Nanobody replacements against a cupin domain-containing protein

Target, a cupin domain-containing protein from Actinomycetes: MSDENTGSTGEIQLDNGVFRVTRWTIQPNGVIPMHKHEYEYVVIPMVTDAMHVRNSDGTSIVADLEAGVSYTRAAGSEHEVSNPDGTDDIVFVEVERL

Starting nanobody (VHH), numbered sequentially along the chain: EVQLQASGGGLVQAGGSLRLSCAASGSISGINNAAWYRQSPGKERELVAKSHHGKISYADSVKGRFTISNDAAKNTVDLQMNSLKPEDTAVYYCNALVRPSPYDPVLKIEVWGQGTQVTVSS

Predicted structure:
Amino acid sequence: MSDENTGSTGEIQLDNGVFRVTRWTIQPNGVIPMHKHEYEYVVIPMVTDAMHVRNSDGTSIVADLEAGVSYTRAAGSEHEVSNPDGTDDIVFVEVERL
Amino acid sequence: EVQLQASGGGLVQAGGSLRLSCAASGSISGINNAAWYRQSPGKERELVAKSHHGKISYADSVKGRFTISNDAAKNTVDLQMNSLKPEDTAVYYCNALVRPSPYDPVLKIEVWGQGTQVTVSS
Repeated sequence: MSDENTGSTGEIQLDNGVFRVTRWTIQPNGVIPMHKHEYEYVVIPMVTDAMHVRNSDGTSIVADLEAGVSYTRAAGSEHEVSNPDGTDDIVFVEVERL
Repeated sequence: EVQLQASGGGLVQAGGSLRLSCAASGSISGINNAAWYRQSPGKERELVAKSHHGKISYADSVKGRFTISNDAAKNTVDLQMNSLKPEDTAVYYCNALVRPSPYDPVLKIEVWGQGTQVTVSS
């Protein structure tokens, strides 16, 4: 799902009722606005870059993305992710286990 | 605790060169995830160069003139600035991504150094 006002685009690649796979692209200075994950998911970075994360409690952290090096996030996380000061798009795939 | 120290600033004439250095204290093994930023009075801080797992990126305004590199022996990340212009005048800051405690392979904390002034006269 894309939103031109945020500078990010989510494209659902598949949803078979067990897994939902979405490719996200965040343009330089773009953001995926505050959102809550209902399901546990895997993040598969497609690029090597720093993705900034602001949690709903106000804390900030940086996801140190390395292309092809996957990681997991628990269900229930609520955060905004962004590409501030970026020179390139950030691209990653999320695989949710429904 | 990790600390960063930026140094190497100064006054230089247009066309000149400076080398900035960002030294890490403590047990940062290799500054592989580091960046240089700059801020001019009245402007927002802007990225100049970053090095992230061997991928190097530069702001368009400095491409071909600035080079970011690391020196494993000195545990520093350096910024070689050539062909300096008056518009490069700014306070330059380095930062690095460090692993939190307890260890997380992905989620990192930004650590910033104190700035170093670069002034380029025409």

However plausible they appear, all structures and effects on binding described here are computed predictions, not measurements.

Step 1. H53R/L97R/E110L, applied to the starting nanobody, is strongly disfavored by the calculation. Originally, binder H53 in CDR2 lies against target T48, D64 and E66 and hydrogen bonds to that aspartate, while binder L97 and E110 in CDR3 both contact target V62. The variant cannot be placed reliably, so its contacts are unknown. Arginine complements the acidic surface in charge but may be too long for these sites. The starting design remains the running best.

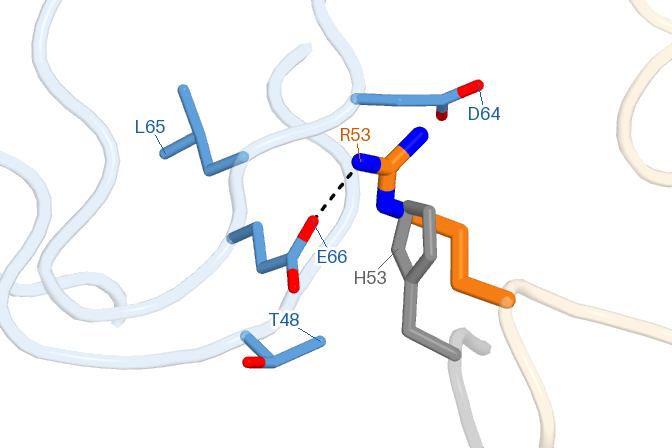
H53R beside target T48, D64 and E66, with the old side chain in gray, the new one in orange and target residues in blue. Here and below, any dashes link polar atoms that lie close in one sampled model; the text goes by what most predictions agree on, which may be fewer bonds.

Step 2. V106Y/K108L is predicted to be deleterious and is dropped. Binder V106 and K108 form main-chain hydrogen bonds with target D64 and V62, respectively, pairing CDR3 with a target strand. The valine also rests on target A63 and Y71, and the lysine makes a salt bridge with target D64. No dependable complex emerges. Leucine cannot supply the charge, and tyrosine may crowd the valine's site.

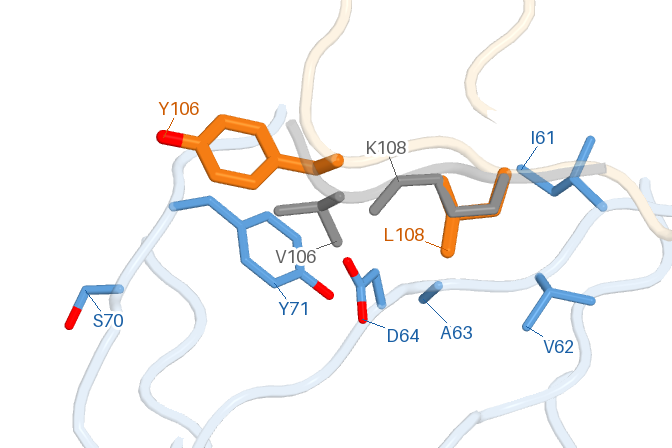
V106Y/K108L alongside target V62, A63, D64 and Y71.

Step 3. With K50D/L107N/K108E, the modelled interface deteriorates sharply. In the running best, binder K50 and K108 form salt bridges with target D49 and D64, respectively, and binder L107 lies on target I61 and A63. The variant's position is uncertain, but exchanging two lysines for acids opposite aspartates probably turns attraction into repulsion. The starting design is kept.

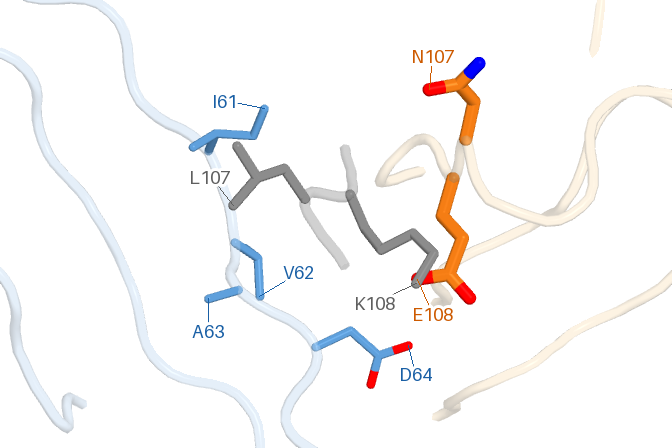
L107N/K108E near target I61, V62, A63 and D64, with the variant laid onto the earlier design's pose.

Step 4. S57N/P100I/I109D is computed to be favorable. Binder S57 only grazes target T87 and D88, whereas N57 rests against the threonine and hydrogen bonds to the aspartate. Binder I100 gains a hydrophobic contact with target I61 that the proline lacked, and binder D109 just reaches target S60 and I61. The longer amide and the new nonpolar contact are both plausible contributors, though neither is isolated. All three replacements enter the running best.

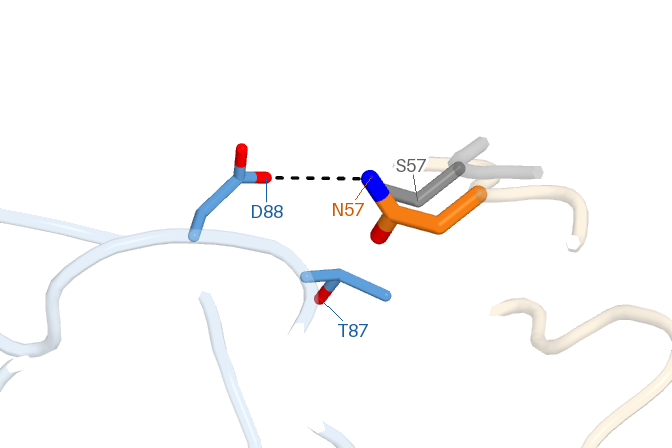
S57N next to target T87 and D88.

Step 5. The calculation strongly disfavors N33S/L97V/V106M, which is not retained. Beforehand, binder N33 lightly touches target D64, binder L97 covers target V62 and D64, and binder V106 sits against target A63 and Y71. The variant has no trustworthy placement. Shortening one hydrophobic side chain while lengthening another may spoil the fit along the target strand.

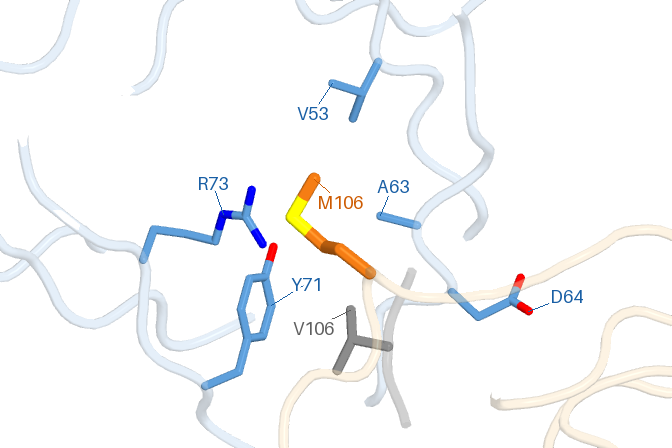
V106M among target A63, D64, Y71 and R73.

Step 6. L97V/V106P/K108R is predicted to be highly deleterious, leaving the running best unchanged. The original residues all engage the target strand from V62 to D64, and the new contacts cannot be assigned. Proline lacks an amide hydrogen and could disrupt the main-chain pairing of binder position 106 with target D64. The shorter valine and bulkier arginine may also contribute.

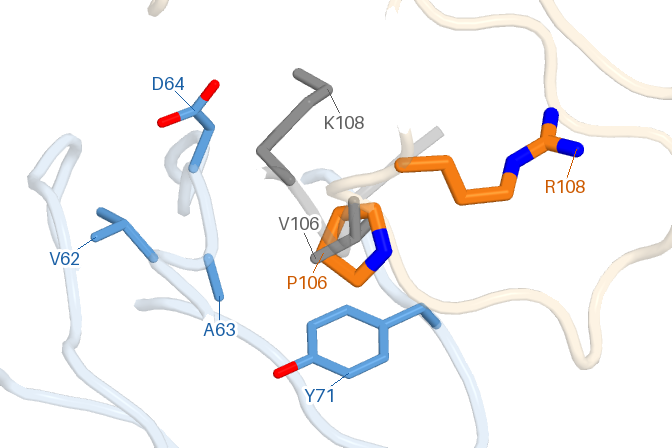
V106P/K108R with target V62, A63, D64 and Y71.

Step 7. N57H/I100P/D109I is computed to be unfavorable. Binder H57 still leans on target T87 but lacks the asparagine's hydrogen bond to target D88. The other two replacements restore starting residues, removing their contacts around target S60 and I61. This supports the value of the contacts gained in step 4 without showing which matters most, and that design stays the running best.

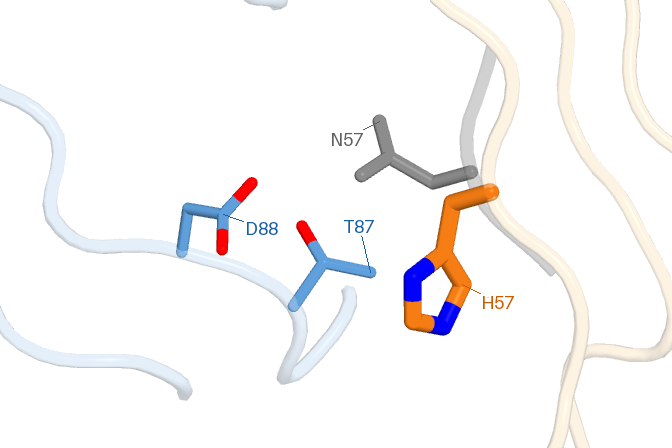
N57H beside target T87 and D88.

Step 8. The modelled interface deteriorates with N33Q/L107I, and the pair is set aside. Binder position 33 trades a marginal contact with target D64 for one with target A50. Binder I107 keeps the leucine's contacts with target I61 and R73 but not A63. Elsewhere, binder L47 and K50 disengage from target D85, and binder H52 loses its hydrogen bond to the target D49 backbone. Even conservative replacements thus seem able to shift how the nanobody sits.

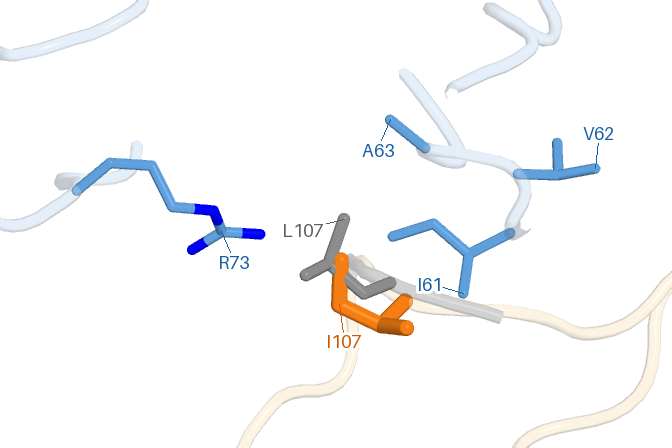
L107I with target I61, A63 and R73.

Step 9. H53D/D109I/E110Q is disfavored by the calculation and is not carried forward. Where binder H53 hydrogen bonded to target D64, D53 brings a like charge close to it, a likely source of repulsion. Binder Q110 only brushes target V62, against which the glutamate lay, and binder I109 remains peripheral. Binder N57 gains a hydrogen bond to target T87, but binder K50 loses its salt bridge with target D85 and binder K55 its bond to the target T48 backbone.

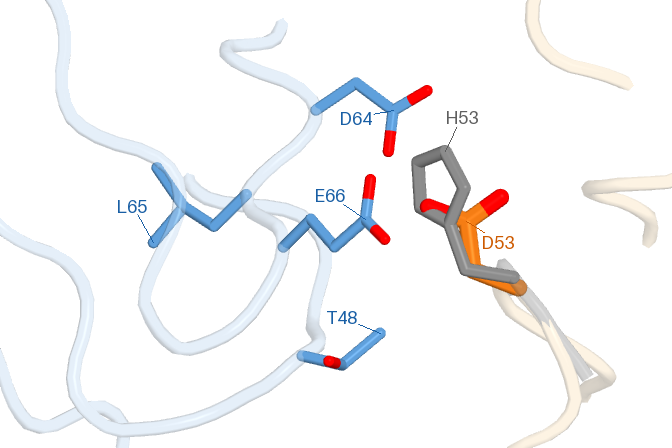
H53D near target T48, D64 and E66.

Step 10. H53V/I100F/E110D is computed to be very unfavorable. In the running best, which is kept, binder H53 hydrogen bonds to target D64, while binder I100 and E110 meet target I61 and V62, respectively. The variant's arrangement is unresolved. Valine cannot reproduce the histidine's side-chain hydrogen bond, and the larger phenylalanine and shorter aspartate may match the strand less well.

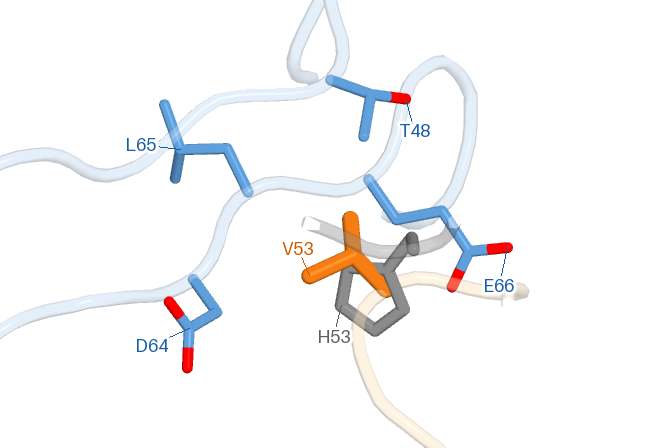
H53V alongside target T48, D64 and E66.

Step 11. With N33T/Y103S, the modelled interface improves, giving a new running best. Binder T33 in CDR1 touches target D64 as lightly as the asparagine did, and neither residue at binder position 103 contacts the target consistently. Binder N57 adds a hydrogen bond to target T87, while binder K50 loses its salt bridge with target D85 and binder H52 loses its contact with target T48 and its bond to the target D49 backbone. These contacts do not explain the improvement.

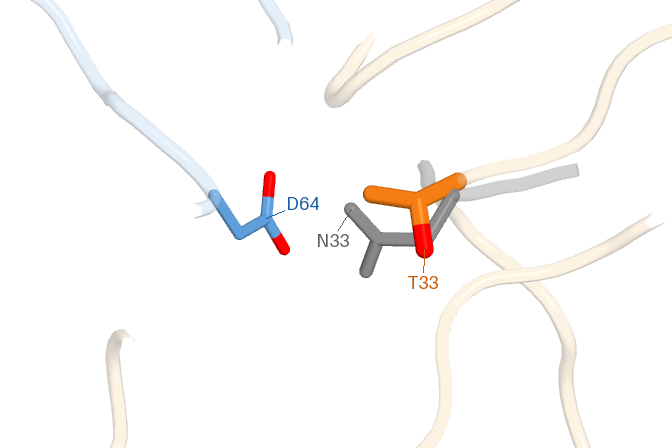
N33T beside target D64.

Step 12. I56L/L107P/E110P is predicted to be strongly deleterious and is discarded. Binder I56 has no persistent target partner, whereas binder L107 lies against target I61, A63 and R73, and binder E110 against target V62. No reliable placement is found for the variant. Two prolines near the strand-pairing binder K108 may together restrict the CDR3 backbone too much, although the effect cannot be assigned to either.

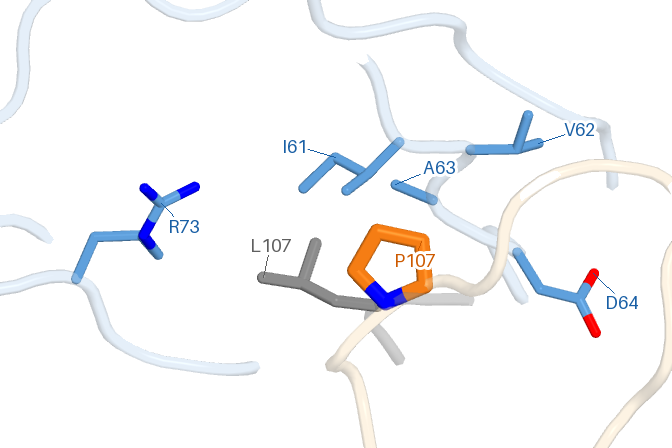
L107P with target I61, V62, A63, D64 and R73.

Step 13. The calculation heavily disfavors K55L/L97V/L107F, so the step 11 design stands. Binder K55 hydrogen bonds to the target T48 backbone and forms a salt bridge with target D88, neither of which a leucine side chain can do. Binder L97 and L107 both rest on the target strand, where changes in size may add to the cost. These are inferences, since the variant's contacts cannot be established.

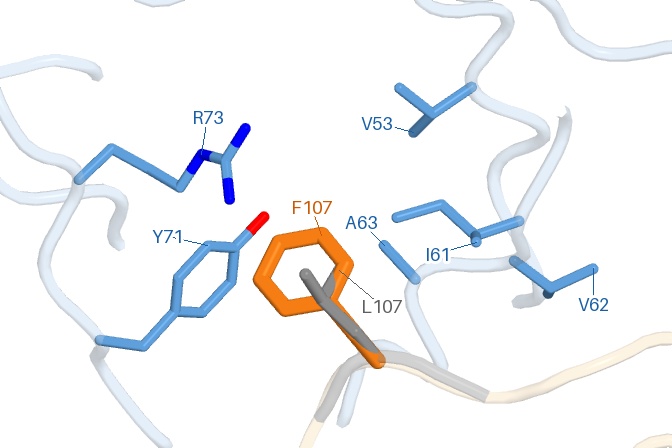
L107F among target I61, A63, Y71 and R73.

Step 14. A34M/E110P is computed to be unfavorable and is not kept. Binder P110 only skims target S60 and V62, giving up the glutamate's fuller contact with the valine. Binder position 34 has no stable target contact before or after. Binder H52 gains contact with target T48 and hydrogen bonds to the target D49 and L65 backbone, but binder K55, N57 and L97 lose packing against target T48, T87 and D64, respectively. The losses appear to outweigh the gains.

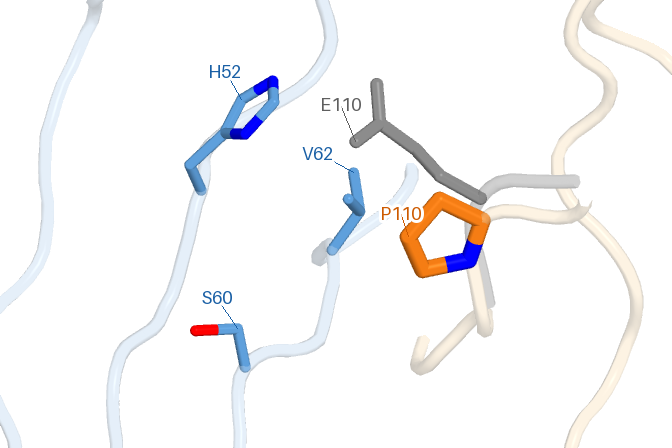
E110P near target H52, S60 and V62.

Step 15. The modelled interface deteriorates greatly with H52S/L97V/L107W, and the running best holds. Binder H52 rests on target A50, which the small S52 scarcely reaches. Binder V97 keeps the leucine's partners, and binder W107 extends its reach to target V53 and H79. Binder T33 gains a hydrogen bond to target D64, while binder I100 leaves target I61. The added contacts do not rescue the variant, perhaps because the histidine ring is missed or the tryptophan displaces its neighbors.

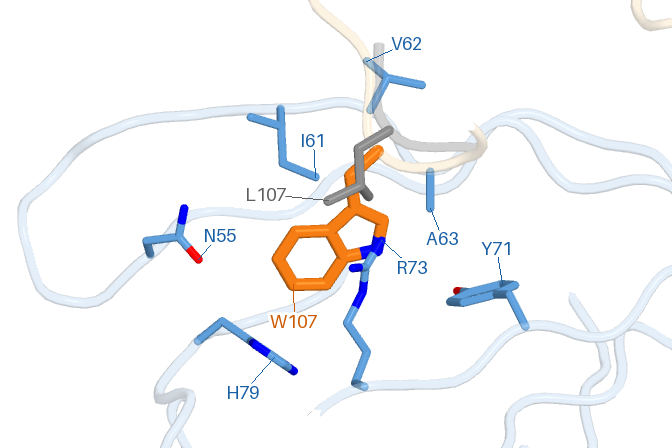
L107W with target I61, A63, R73 and H79.

Step 16. I28T/A34M/L107P is predicted to be beneficial and yields the new running best. Binder positions 28 and 34 in CDR1 make no regular target contact before or after. Binder P107 touches the strand more lightly than leucine did, and binder L97 leaves target D64. However, binder H52 regains contact with target T48 and hydrogen bonds to the target D49 and L65 backbone. The same gains accompany A34M in step 14, suggesting an indirect effect on CDR2, though no replacement is isolated. L107P, also present in step 12, is evidently tolerated in this combination.

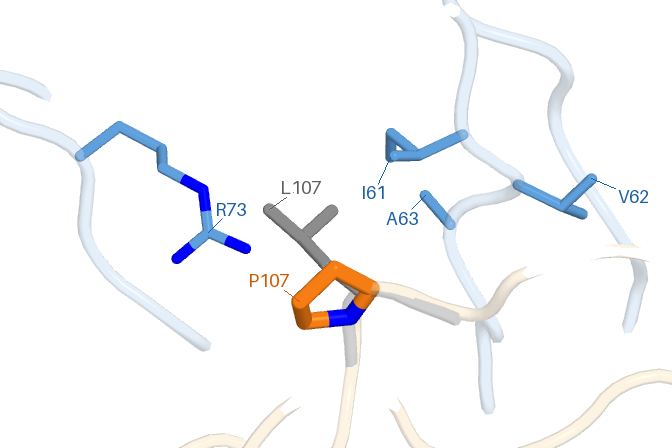
L107P beside target I61, V62, A63 and R73.

Step 17. K50H/D104Q is strongly disfavored by the calculation and is dropped. In the running best, binder K50 forms salt bridges with target D49 and D85, and binder D104 with target R73. The variant cannot be positioned with confidence. A shorter, mostly neutral histidine and an uncharged glutamine would probably forfeit the charge pairing at both sites.

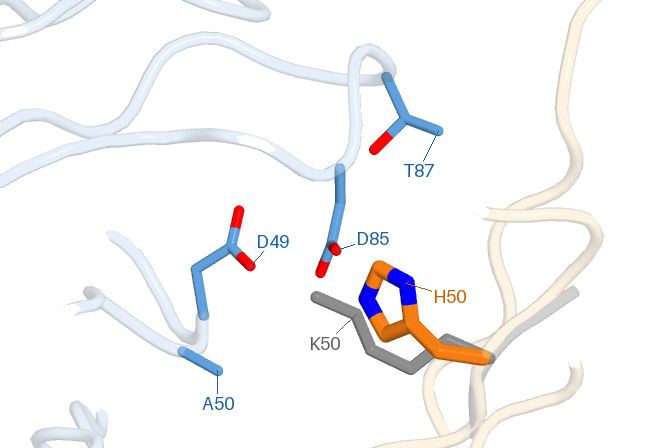
K50H near target D49, A50, D85 and T87, with the variant laid onto the earlier design's pose.

Step 18. K55E/Y58D/E110Y is computed to be highly unfavorable. Binder E55 sets a like charge beside target D88 where lysine formed a salt bridge, and binder D58 loses the tyrosine's faint contact with target T87. Binder Y110 stays against target V62 and adds a hydrogen bond to target H52. Meanwhile, binder framework residues Y37 and L47 release target D85, and binder H52 loses packing with target D64. The charge reversal is a plausible cause, though not a demonstrated one. The running best is unchanged.

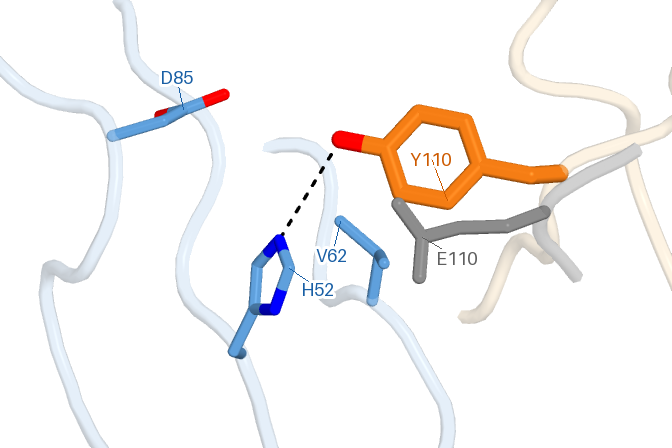
E110Y with target H52, V62 and D85.

Step 19. H53P/I100R is predicted to be deleterious and is not adopted. Binder P53 keeps only a slight contact with target T48, losing the histidine's hold on target D64 and E66, whereas binder R100 still lies against target I61. The adjacent binder H52 loses its interactions with target D64 and its bond to the target D49 backbone. New contacts from binder T33 and L97 to target D64, and from binder K55 to target D49, apparently fail to offset this disturbance of CDR2.

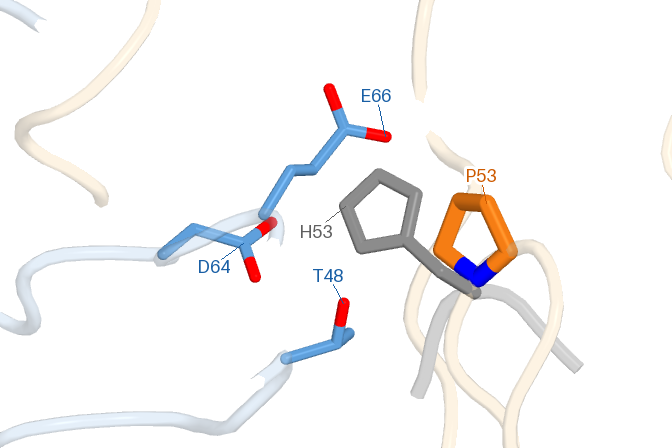
H53P beside target T48, D64 and E66.

The best design overall is that of step 16, which carries I28T/N33T/A34M/S57N/P100I/Y103S/L107P/I109D. The calculation strongly favors it over the start, and its interface is predicted with confidence.

Final nanobody: EVQLQASGGGLVQAGGSLRLSCAASGSTSGINTMAWYRQSPGKERELVAKSHHGKINYADSVKGRFTISNDAAKNTVDLQMNSLKPEDTAVYYCNALVRISPSDPVPKDEVWGQGTQVTVSS

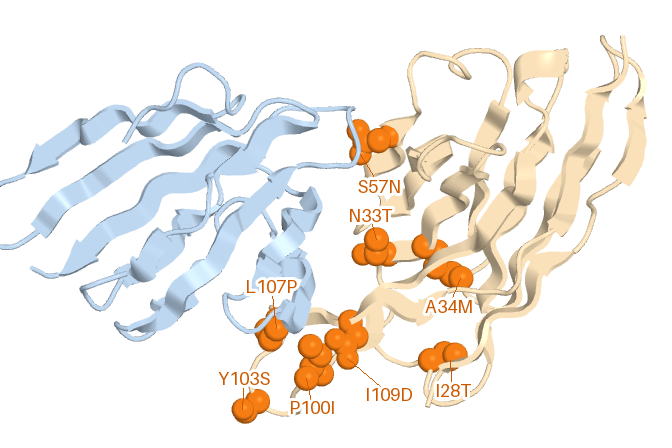
The final complex, with the target in pale blue, the binder in pale orange and side chains that differ from the start as orange spheres.

The predictions favor a binder that pairs with the target strand from I61 to D64 and complements the acidic residues nearby. In CDR3, binder V106 and K108 supply the main-chain pairing, while binder L97, I100, V106 and E110 cover target V62, I61, A63 and Y71, mostly with medium-sized aliphatic side chains. Lysines at binder positions 50, 55 and 108 meet target D49, D85, D88 and D64, and an acid at binder position 104 meets target R73. In CDR2, histidines at binder positions 52 and 53 combine ring packing with hydrogen bonds around target D64, and an amide at binder position 57 reaches target D88. Binder Y37 and L47 add framework contacts with target D85.

Because every step combines replacements, preferences at single positions remain inferences. The predictions argue against removing or reversing the lysine charges, replacing either histidine, shortening binder L97, exchanging binder V106 or E110, and placing an aromatic ring at binder position 107, where proline can be accommodated. They also leave room for changes outside the contact surface, such as in CDR1, provided that the strand pairing and the polar contacts of CDR2 largely survive.